# Shaping a nanobody against a bacterial nucleotidyltransferase domain protein

The target is a bacterial nucleotidyltransferase domain-containing protein.

Target sequence: MTTTAQQLEATLRALQPLLARQFHVRRLGYFGSFATGQARPDSDVDVLVELAQPLGWEFFELEEMLENALQRRVDLVSIDALKAQLRTKILAETRYVE

Starting nanobody, numbered sequentially: QVQLVESGGGMVQPGGSLRLSCAASGFTVRVVGSHWVRRAPGKGPEWVSTIFELIGVTSYADSVEGRFTISRDNAKNTLYLQMNSLKPEDTALYYCAKTTRDKDGRFEDYWGQGTQVTVSS

The predicted pose of the binder on its target:
Amino acid sequence: MTTTAQQLEATLRALQPLLARQFHVRRLGYFGSFATGQARPDSDVDVLVELAQPLGWEFFELEEMLENALQRRVDLVSIDALKAQLRTKILAETRYVE
Amino acid sequence: QVQLVESGGGMVQPGGSLRLSCAASGFTVRVVGSHWVRRAPGKGPEWVSTIFELIGVTSYADSVEGRFTISRDNAKNTLYLQMNSLKPEDTALYYCAKTTRDKDGRFEDYWGQGTQVTVSS
């Protein structure tokens, strides 16, 4: 099954209430090749989350749940973990779902 | 042997309703997603809807949201698509698909043969 940016956005939007409730996700978006239109059929999905509070081990559970939902590898990044030199670039290209 | 068998297609007038079914059997690996995908005449495949099996969340393409409802009956191992307020542009061959993830983390898709939906006056 081919994942499109439209399907990715619909999927993340549908997940958003669960992510807020279970994982304290305040904002959710994607960046990288799917956001720039350069995704290949086997591309990983770069997902950015803003967390209302830290997750600990639940961060890996969140990543696995996203992988199962998106049916491909996910690189999950918290906005608080972004290195200063990458922050501006990543935030500028991130497409948020709301 | 994995089998996905769609049924419930047919001809209906605009504004009408249909319910598609997909009977599943033979899966020995965890199913993580169940999907409806359609192919209109002369077009490529278009994703319609998904249930994320492990968490029960559903998602829809913008073109069908509010009109179509995906659901399942786990006791019968059957996936459904309730289609309301049908439009001529919903005319397509509708496929059931399921995605598995094995213990190595690999994803694999399985497809049915499709059931035809025709919306016309």

All structures and binding effects described here are computed predictions, not laboratory measurements.

## The loops around target Asn68 and Gln71

What does V32S+R101Q do to the starting design? Binder Val32 rests on target Asn68, while binder Arg101 hydrogen-bonds to that residue and forms a salt bridge with target Glu67.

Prediction: The variant ranks worse. Both new side chains only graze the target, and binder Phe107 loses target Asn68. Neutral glutamine cannot keep the salt bridge, which probably contributes.

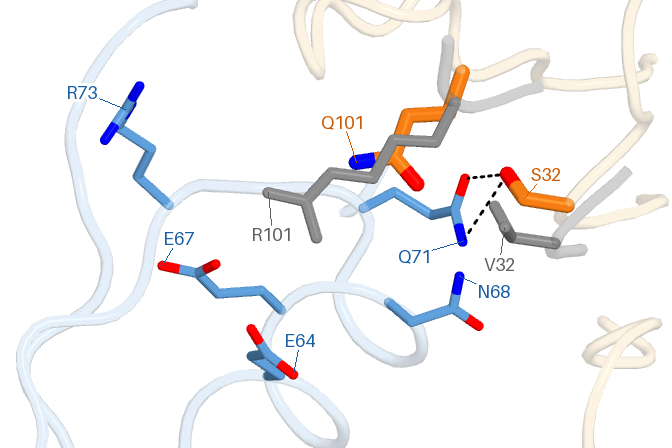
V32S+R101Q near target Glu67, Asn68 and Gln71, with old side chains gray, new ones orange and target residues blue. In every panel, a dashed line is a polar contact in that particular model; a bond that most other predictions lack is treated as absent in the text.

How does G33T+I55V compare with the start? Binder Gly33 scarcely reaches target Gln71, and binder Ile55 lies against target Leu18 and Met65.

Prediction: It ranks better and becomes the working design, the basis for further trials until something outranks it. Thr33 meets target Ala69 and Gln71, while Val55 keeps only Leu18. Threonine may fill space that glycine leaves empty, though either substitution could be responsible.

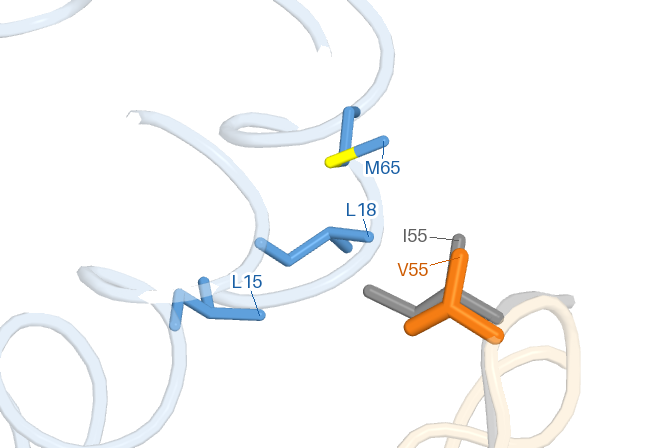
I55V beside target Leu15, Leu18 and Met65.

What about T50S+R101P? Binder Thr50 brushes target Gln7, and binder Arg101 holds target Glu67 and Asn68.

Prediction: The nanobody is expected to bind far worse. Ser50 behaves much like threonine, but Pro101 makes no lasting contact. Proline removes the charge and may also distort the CDR3 loop.

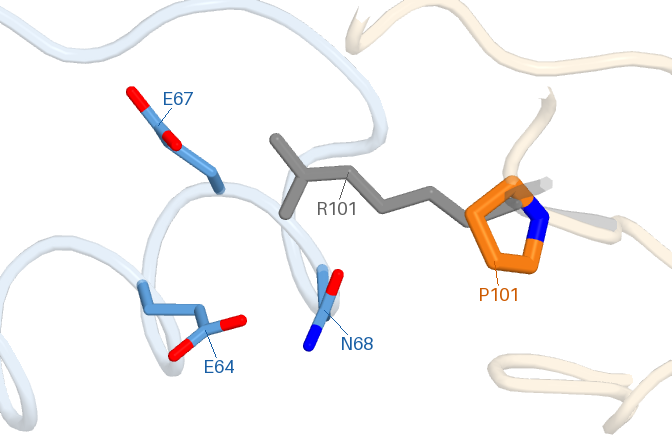
R101P opposite target Glu64, Glu67 and Asn68.

How does T99P+R101L fare? Binder Thr99 hydrogen-bonds to target Gln71, close to binder Arg101's bonds with target Glu67 and Asn68.

Prediction: It ranks far worse, and no reliable bound arrangement emerges. Neither new side chain can supply those polar bonds, a plausible cause.

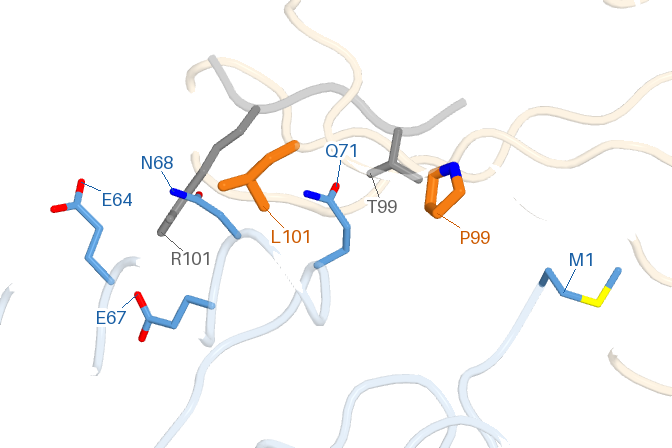
T99P+R101L with target Glu67, Asn68 and Gln71.

What follows from T33I+T58I? Binder Thr33 sits against target Ala69 and Gln71, while binder Thr58 just reaches target Ala14.

Prediction: The computed effect is negative. Ile33 keeps both partners, and Ile58 has none. Elsewhere, binder Trp47 loses target Ala10, but binder Leu54 and Val55 gain packing, so the contacts offer no clear explanation.

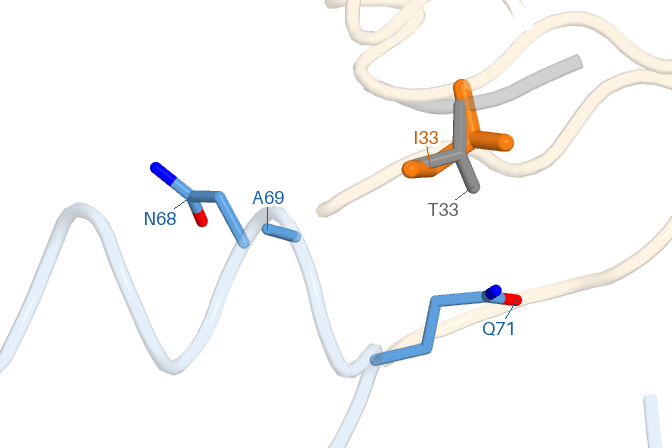
T33I next to target Asn68, Ala69 and Gln71.

## CDR3, CDR2 and the target's N-terminus

What happens with L54G+F107R? Binder Leu54 skims target Asn68, while binder Phe107 lies across target Glu67, Asn68, Gln71 and Arg72.

Prediction: The pair is modelled as strongly deleterious, with no convincing complex. Trading a flat ring for a positive charge beside target Arg72 may be costly, and glycine could loosen CDR2.

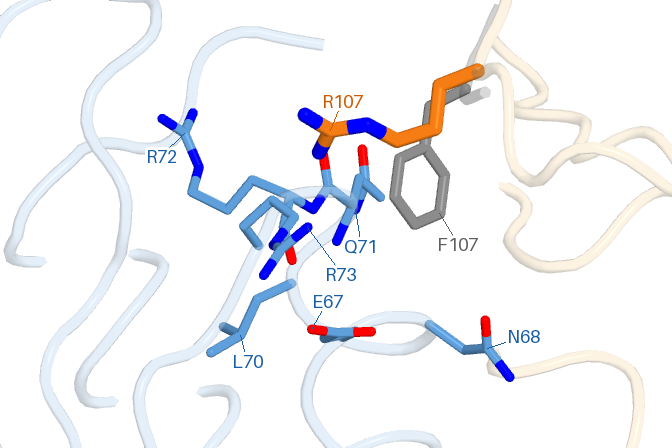
F107R overlaid on the earlier design's pose, near target Glu67, Asn68, Gln71 and Arg72.

Where does L54F+D109N land? Binder Leu54 touches target Asn68 lightly, and binder Asp109 rests on target Met1, hydrogen-bonding to its backbone.

Prediction: This trial ranks worse. Phe54 adds no packing, and Asn109 loses the hydrogen bond, retaining only faint contact. Aspartate's charge may suit the target's N-terminus better than an amide does.

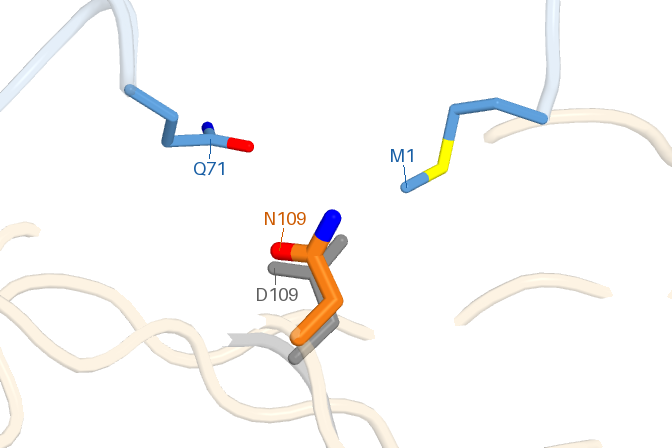
D109N beside target Met1 and Gln71.

What is the effect of R101Y+F107S? Binder Arg101 and Phe107 both engage target Glu67 and Asn68, with the ring also covering target Gln71 and Arg72.

Prediction: Modelled binding is far worse, and the nanobody's placement becomes uncertain. Tyrosine lacks the charge and serine the broad surface, so two neighbouring anchors probably go together.

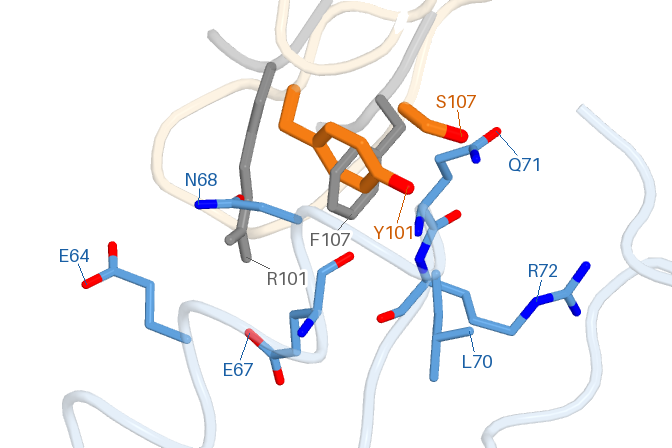
R101Y+F107S superimposed on the earlier design's pose, with target Glu67, Asn68, Gln71 and Arg72.

And R101Q+F107M? This replaces the same binder arginine, paired with target Glu67, and the same ring over target Gln71 and its neighbours.

Prediction: It ranks far worse, without a dependable binding geometry. Long, flexible side chains apparently do not make up for the lost charge and ring.

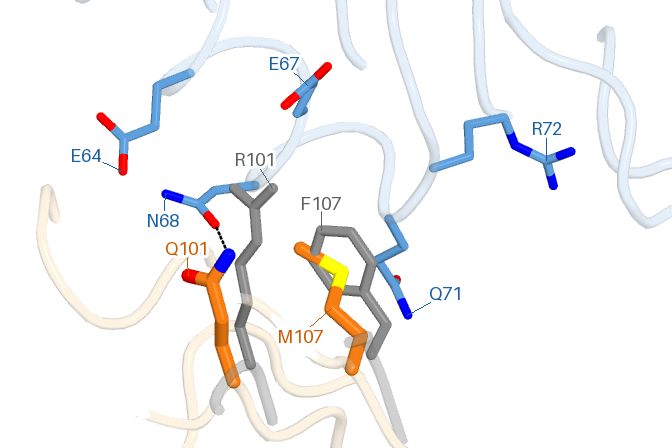
R101Q+F107M facing target Glu67, Asn68, Gln71 and Arg72.

How does S59K+D109L turn out? Binder Ser59 lightly touches target Ala10, Thr11 and Ala14, and binder Asp109 bonds to the backbone of target Met1.

Prediction: The expected effect is strongly negative, and the complex is poorly defined. Lysine may crowd the target helix, while leucine's side chain cannot hydrogen-bond.

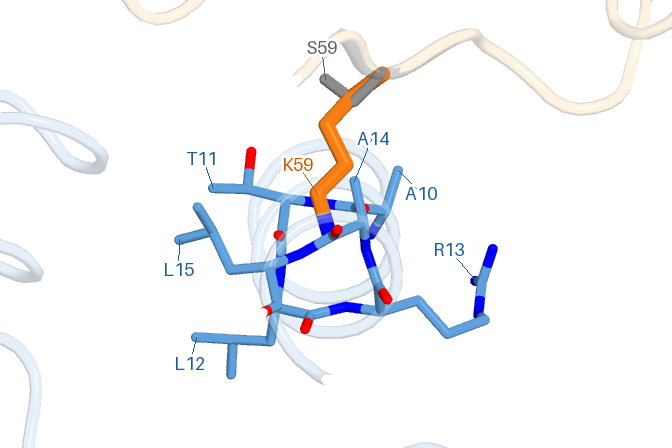
S59K placed on the earlier design's pose, beside target Ala10, Thr11 and Ala14.

What comes of F52Q+F107I? Binder Phe52 nestles against target Thr11 and Ala69, while binder Phe107 spans target Glu67, Asn68, Gln71 and Arg72.

Prediction: The variant ranks far worse and cannot be positioned confidently. Lost aromatic packing is a likely cause, though the two substitutions cannot be separated.

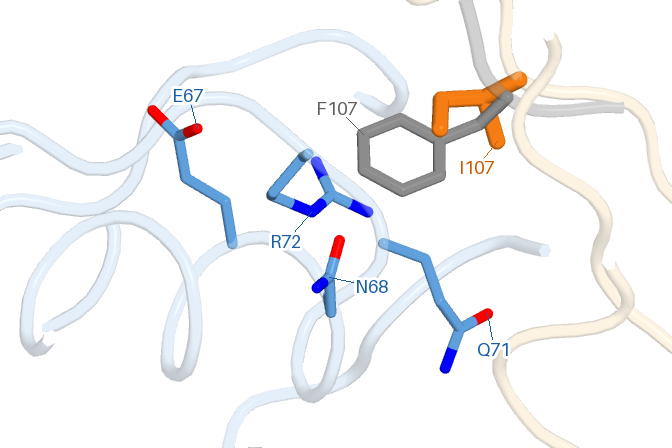
F107I mapped onto the earlier design's pose, among target Glu67, Asn68, Gln71 and Arg72.

## Across the target's helices

What does F52H+G56D bring? Binder Phe52 contacts target Thr11 and Ala69, whereas binder Gly56 has no consistent partner.

Prediction: The pair is computed to be beneficial and joins the working design. His52 keeps both contacts, perhaps because it is also a flat ring, and Asp56 stays unengaged. Binder Leu54 and Val55 regain target Asn68 and Met65 respectively, while binder His35 and Thr99 lose hydrogen bonds to target Gln71. Closer CDR2 packing may outweigh that loss.

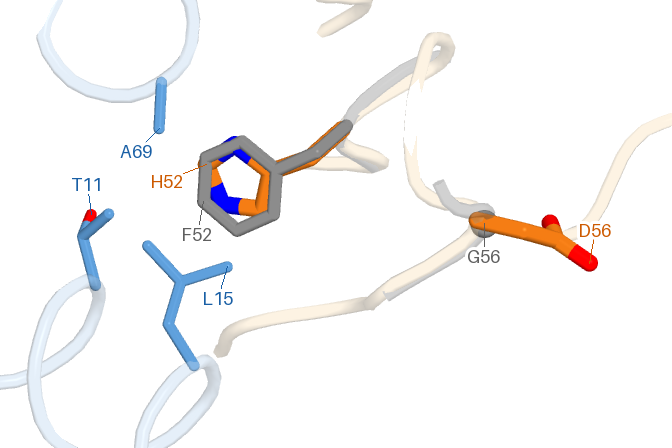
F52H+G56D near target Thr11, Leu15 and Ala69.

How do the conservative substitutions F107L+D109E perform? Binder Phe107 now covers target Asn68, Gln71 and Arg72, and binder Asp109 still holds target Met1.

Prediction: They rank far worse. Leu107 retains only Gln71, and Glu109 loses Met1, although binder His35 and Thr99 recover their hydrogen bonds. Shape and length seem to matter beyond hydrophobicity and charge.

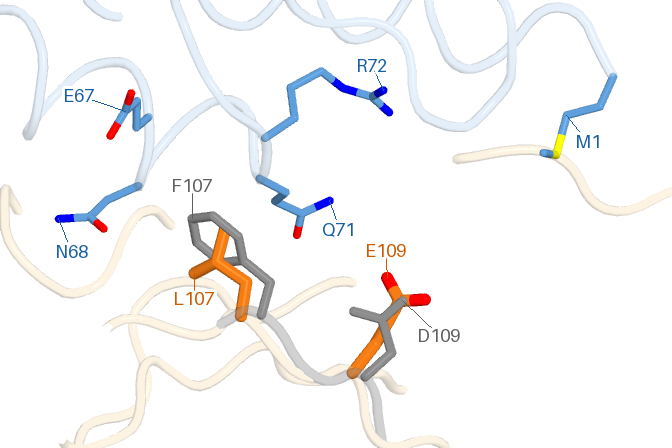
F107L+D109E with target Met1, Asn68, Gln71 and Arg72.

What about T33L+F107S? Binder Thr33 leans on target Gln71, as does binder Phe107, which also meets target Asn68 and Arg72.

Prediction: This version is expected to bind worse. Leu33 keeps Gln71, but Ser107 makes no sustained contact, the likely cost. Other contacts shift, and a new hydrogen bond from binder His52 to the backbone of target Ala69 may partly compensate.

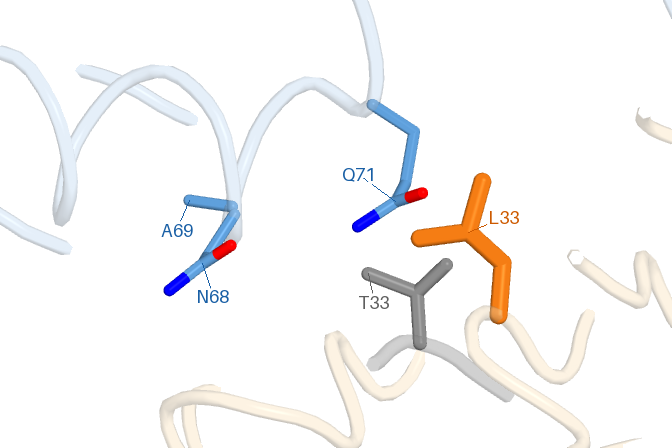
T33L alongside target Asn68, Ala69 and Gln71.

## The surface from target Glu67 across to Met1

Where does T99I+R101V rank? Binder Thr99 presses against target Gln71, and binder Arg101 bonds to target Glu67 and Asn68.

Prediction: It ranks far worse, with no trustworthy docking arrangement. Branched hydrocarbon side chains are probably a poor match for this polar surface.

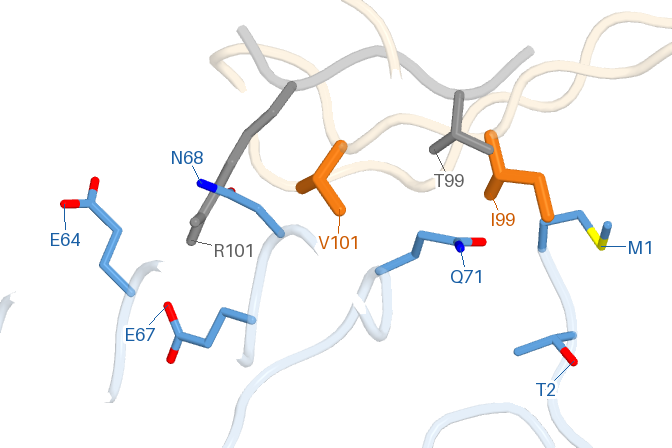
T99I+R101V overlaid on the earlier design's pose, near target Glu67, Asn68 and Gln71.

What does R101F+F107D do? It replaces binder Arg101, salt-bridged to target Glu67, and binder Phe107, which covers target Asn68, Gln71 and Arg72.

Prediction: The modelled effect is strongly negative, leaving the bound orientation unclear. Phe101 cannot form the salt bridge, and Asp107 may repel the now unpaired target Glu67.

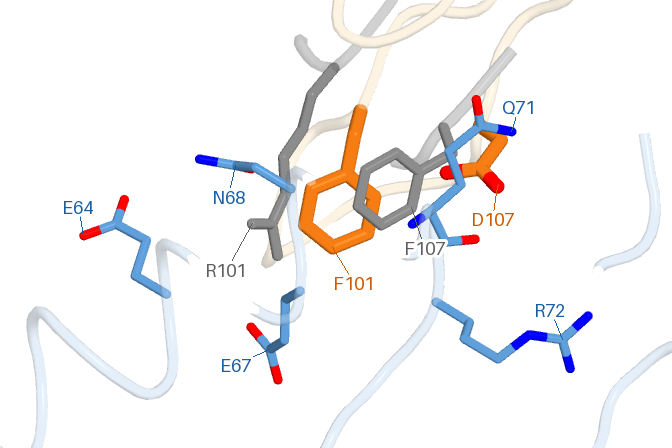
R101F+F107D opposite target Glu67, Asn68, Gln71 and Arg72.

How does V29S+H35N fare? Binder Val29 has no regular contact with the target, while binder His35 touches target Met1.

Prediction: It ranks better and becomes the working design. Ser29 remains unengaged, Asn35 keeps Met1, and binder Thr99 regains its hydrogen bond to target Gln71. The smaller Asn35 may let that region settle, though Ser29 could act indirectly.

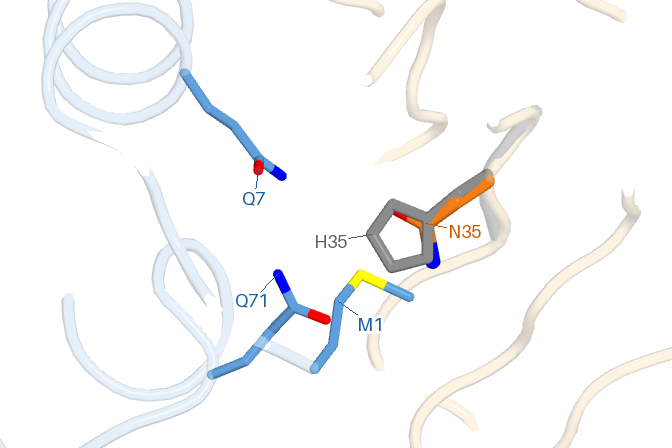
H35N among target Met1, Gln7 and Gln71.

What happens with N35I+F107D? Binder Asn35 meets target Met1, and binder Phe107 lies over target Glu67, Asn68, Gln71 and Arg72.

Prediction: The pair is expected to be strongly deleterious. Ile35 keeps Met1, and Asp107 exchanges broad packing for a hydrogen bond to Gln71. Binder Val32, Thr33 and His52 also lose packing, despite gains near target Ala10 and Thr11. New polar bonds seem a poor trade for the ring.

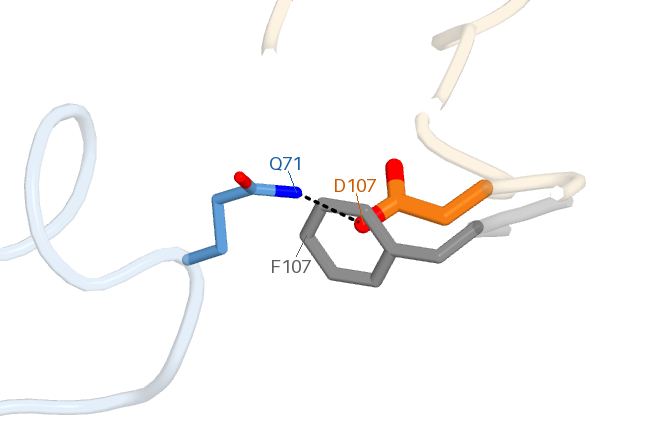
F107D beside target Gln71, with the old binder laid onto the new pose.

## The whole interface

The best design carries V29S+G33T+H35N+F52H+I55V+G56D and is predicted to bind far better than the start.

Its sequence: QVQLVESGGGMVQPGGSLRLSCAASGFTSRVVTSNWVRRAPGKGPEWVSTIHELVDVTSYADSVEGRFTISRDNAKNTLYLQMNSLKPEDTALYYCAKTTRDKDGRFEDYWGQGTQVTVSS

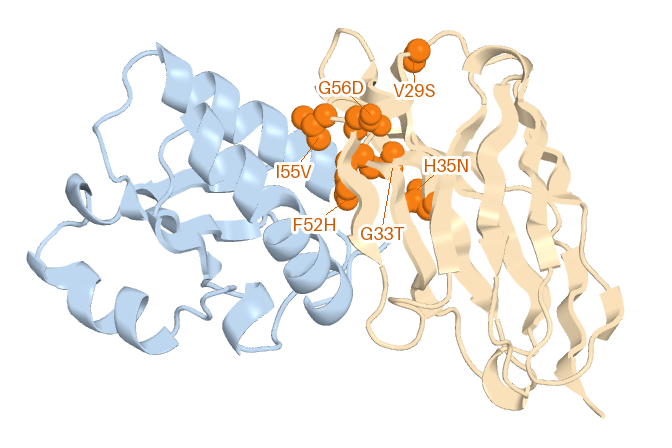
The final complex, with the target pale blue, the binder pale orange and side chains that differ from the start as orange spheres.

Because substitutions come in pairs, lessons about single positions are inferences. Above all, the predictions favor preserving the binder's CDR3: positive Arg101 for target Glu67 and Asn68, aromatic Phe107 across the surface around target Gln71, hydrogen-bonding Thr99 for that glutamine, and short, acidic Asp109 for target Met1.

In CDR1, they favor modest polar side chains, with binder Thr33 at target Gln71 and binder Asn35 at target Met1. Along the helices, the best design keeps a ring at binder position 52 against target Thr11 and Ala69, and binder Trp47 against target Gln7 and Ala10. Binder Val55 and Val57 cover the hydrophobic patch formed by target Ala14, Leu15, Leu18 and Met65.

The predictions disfavor pairs that put a larger hydrophobic residue at binder position 33, and every tested pair that replaces binder Arg101, Phe107 or Asp109, even with similar chemistry.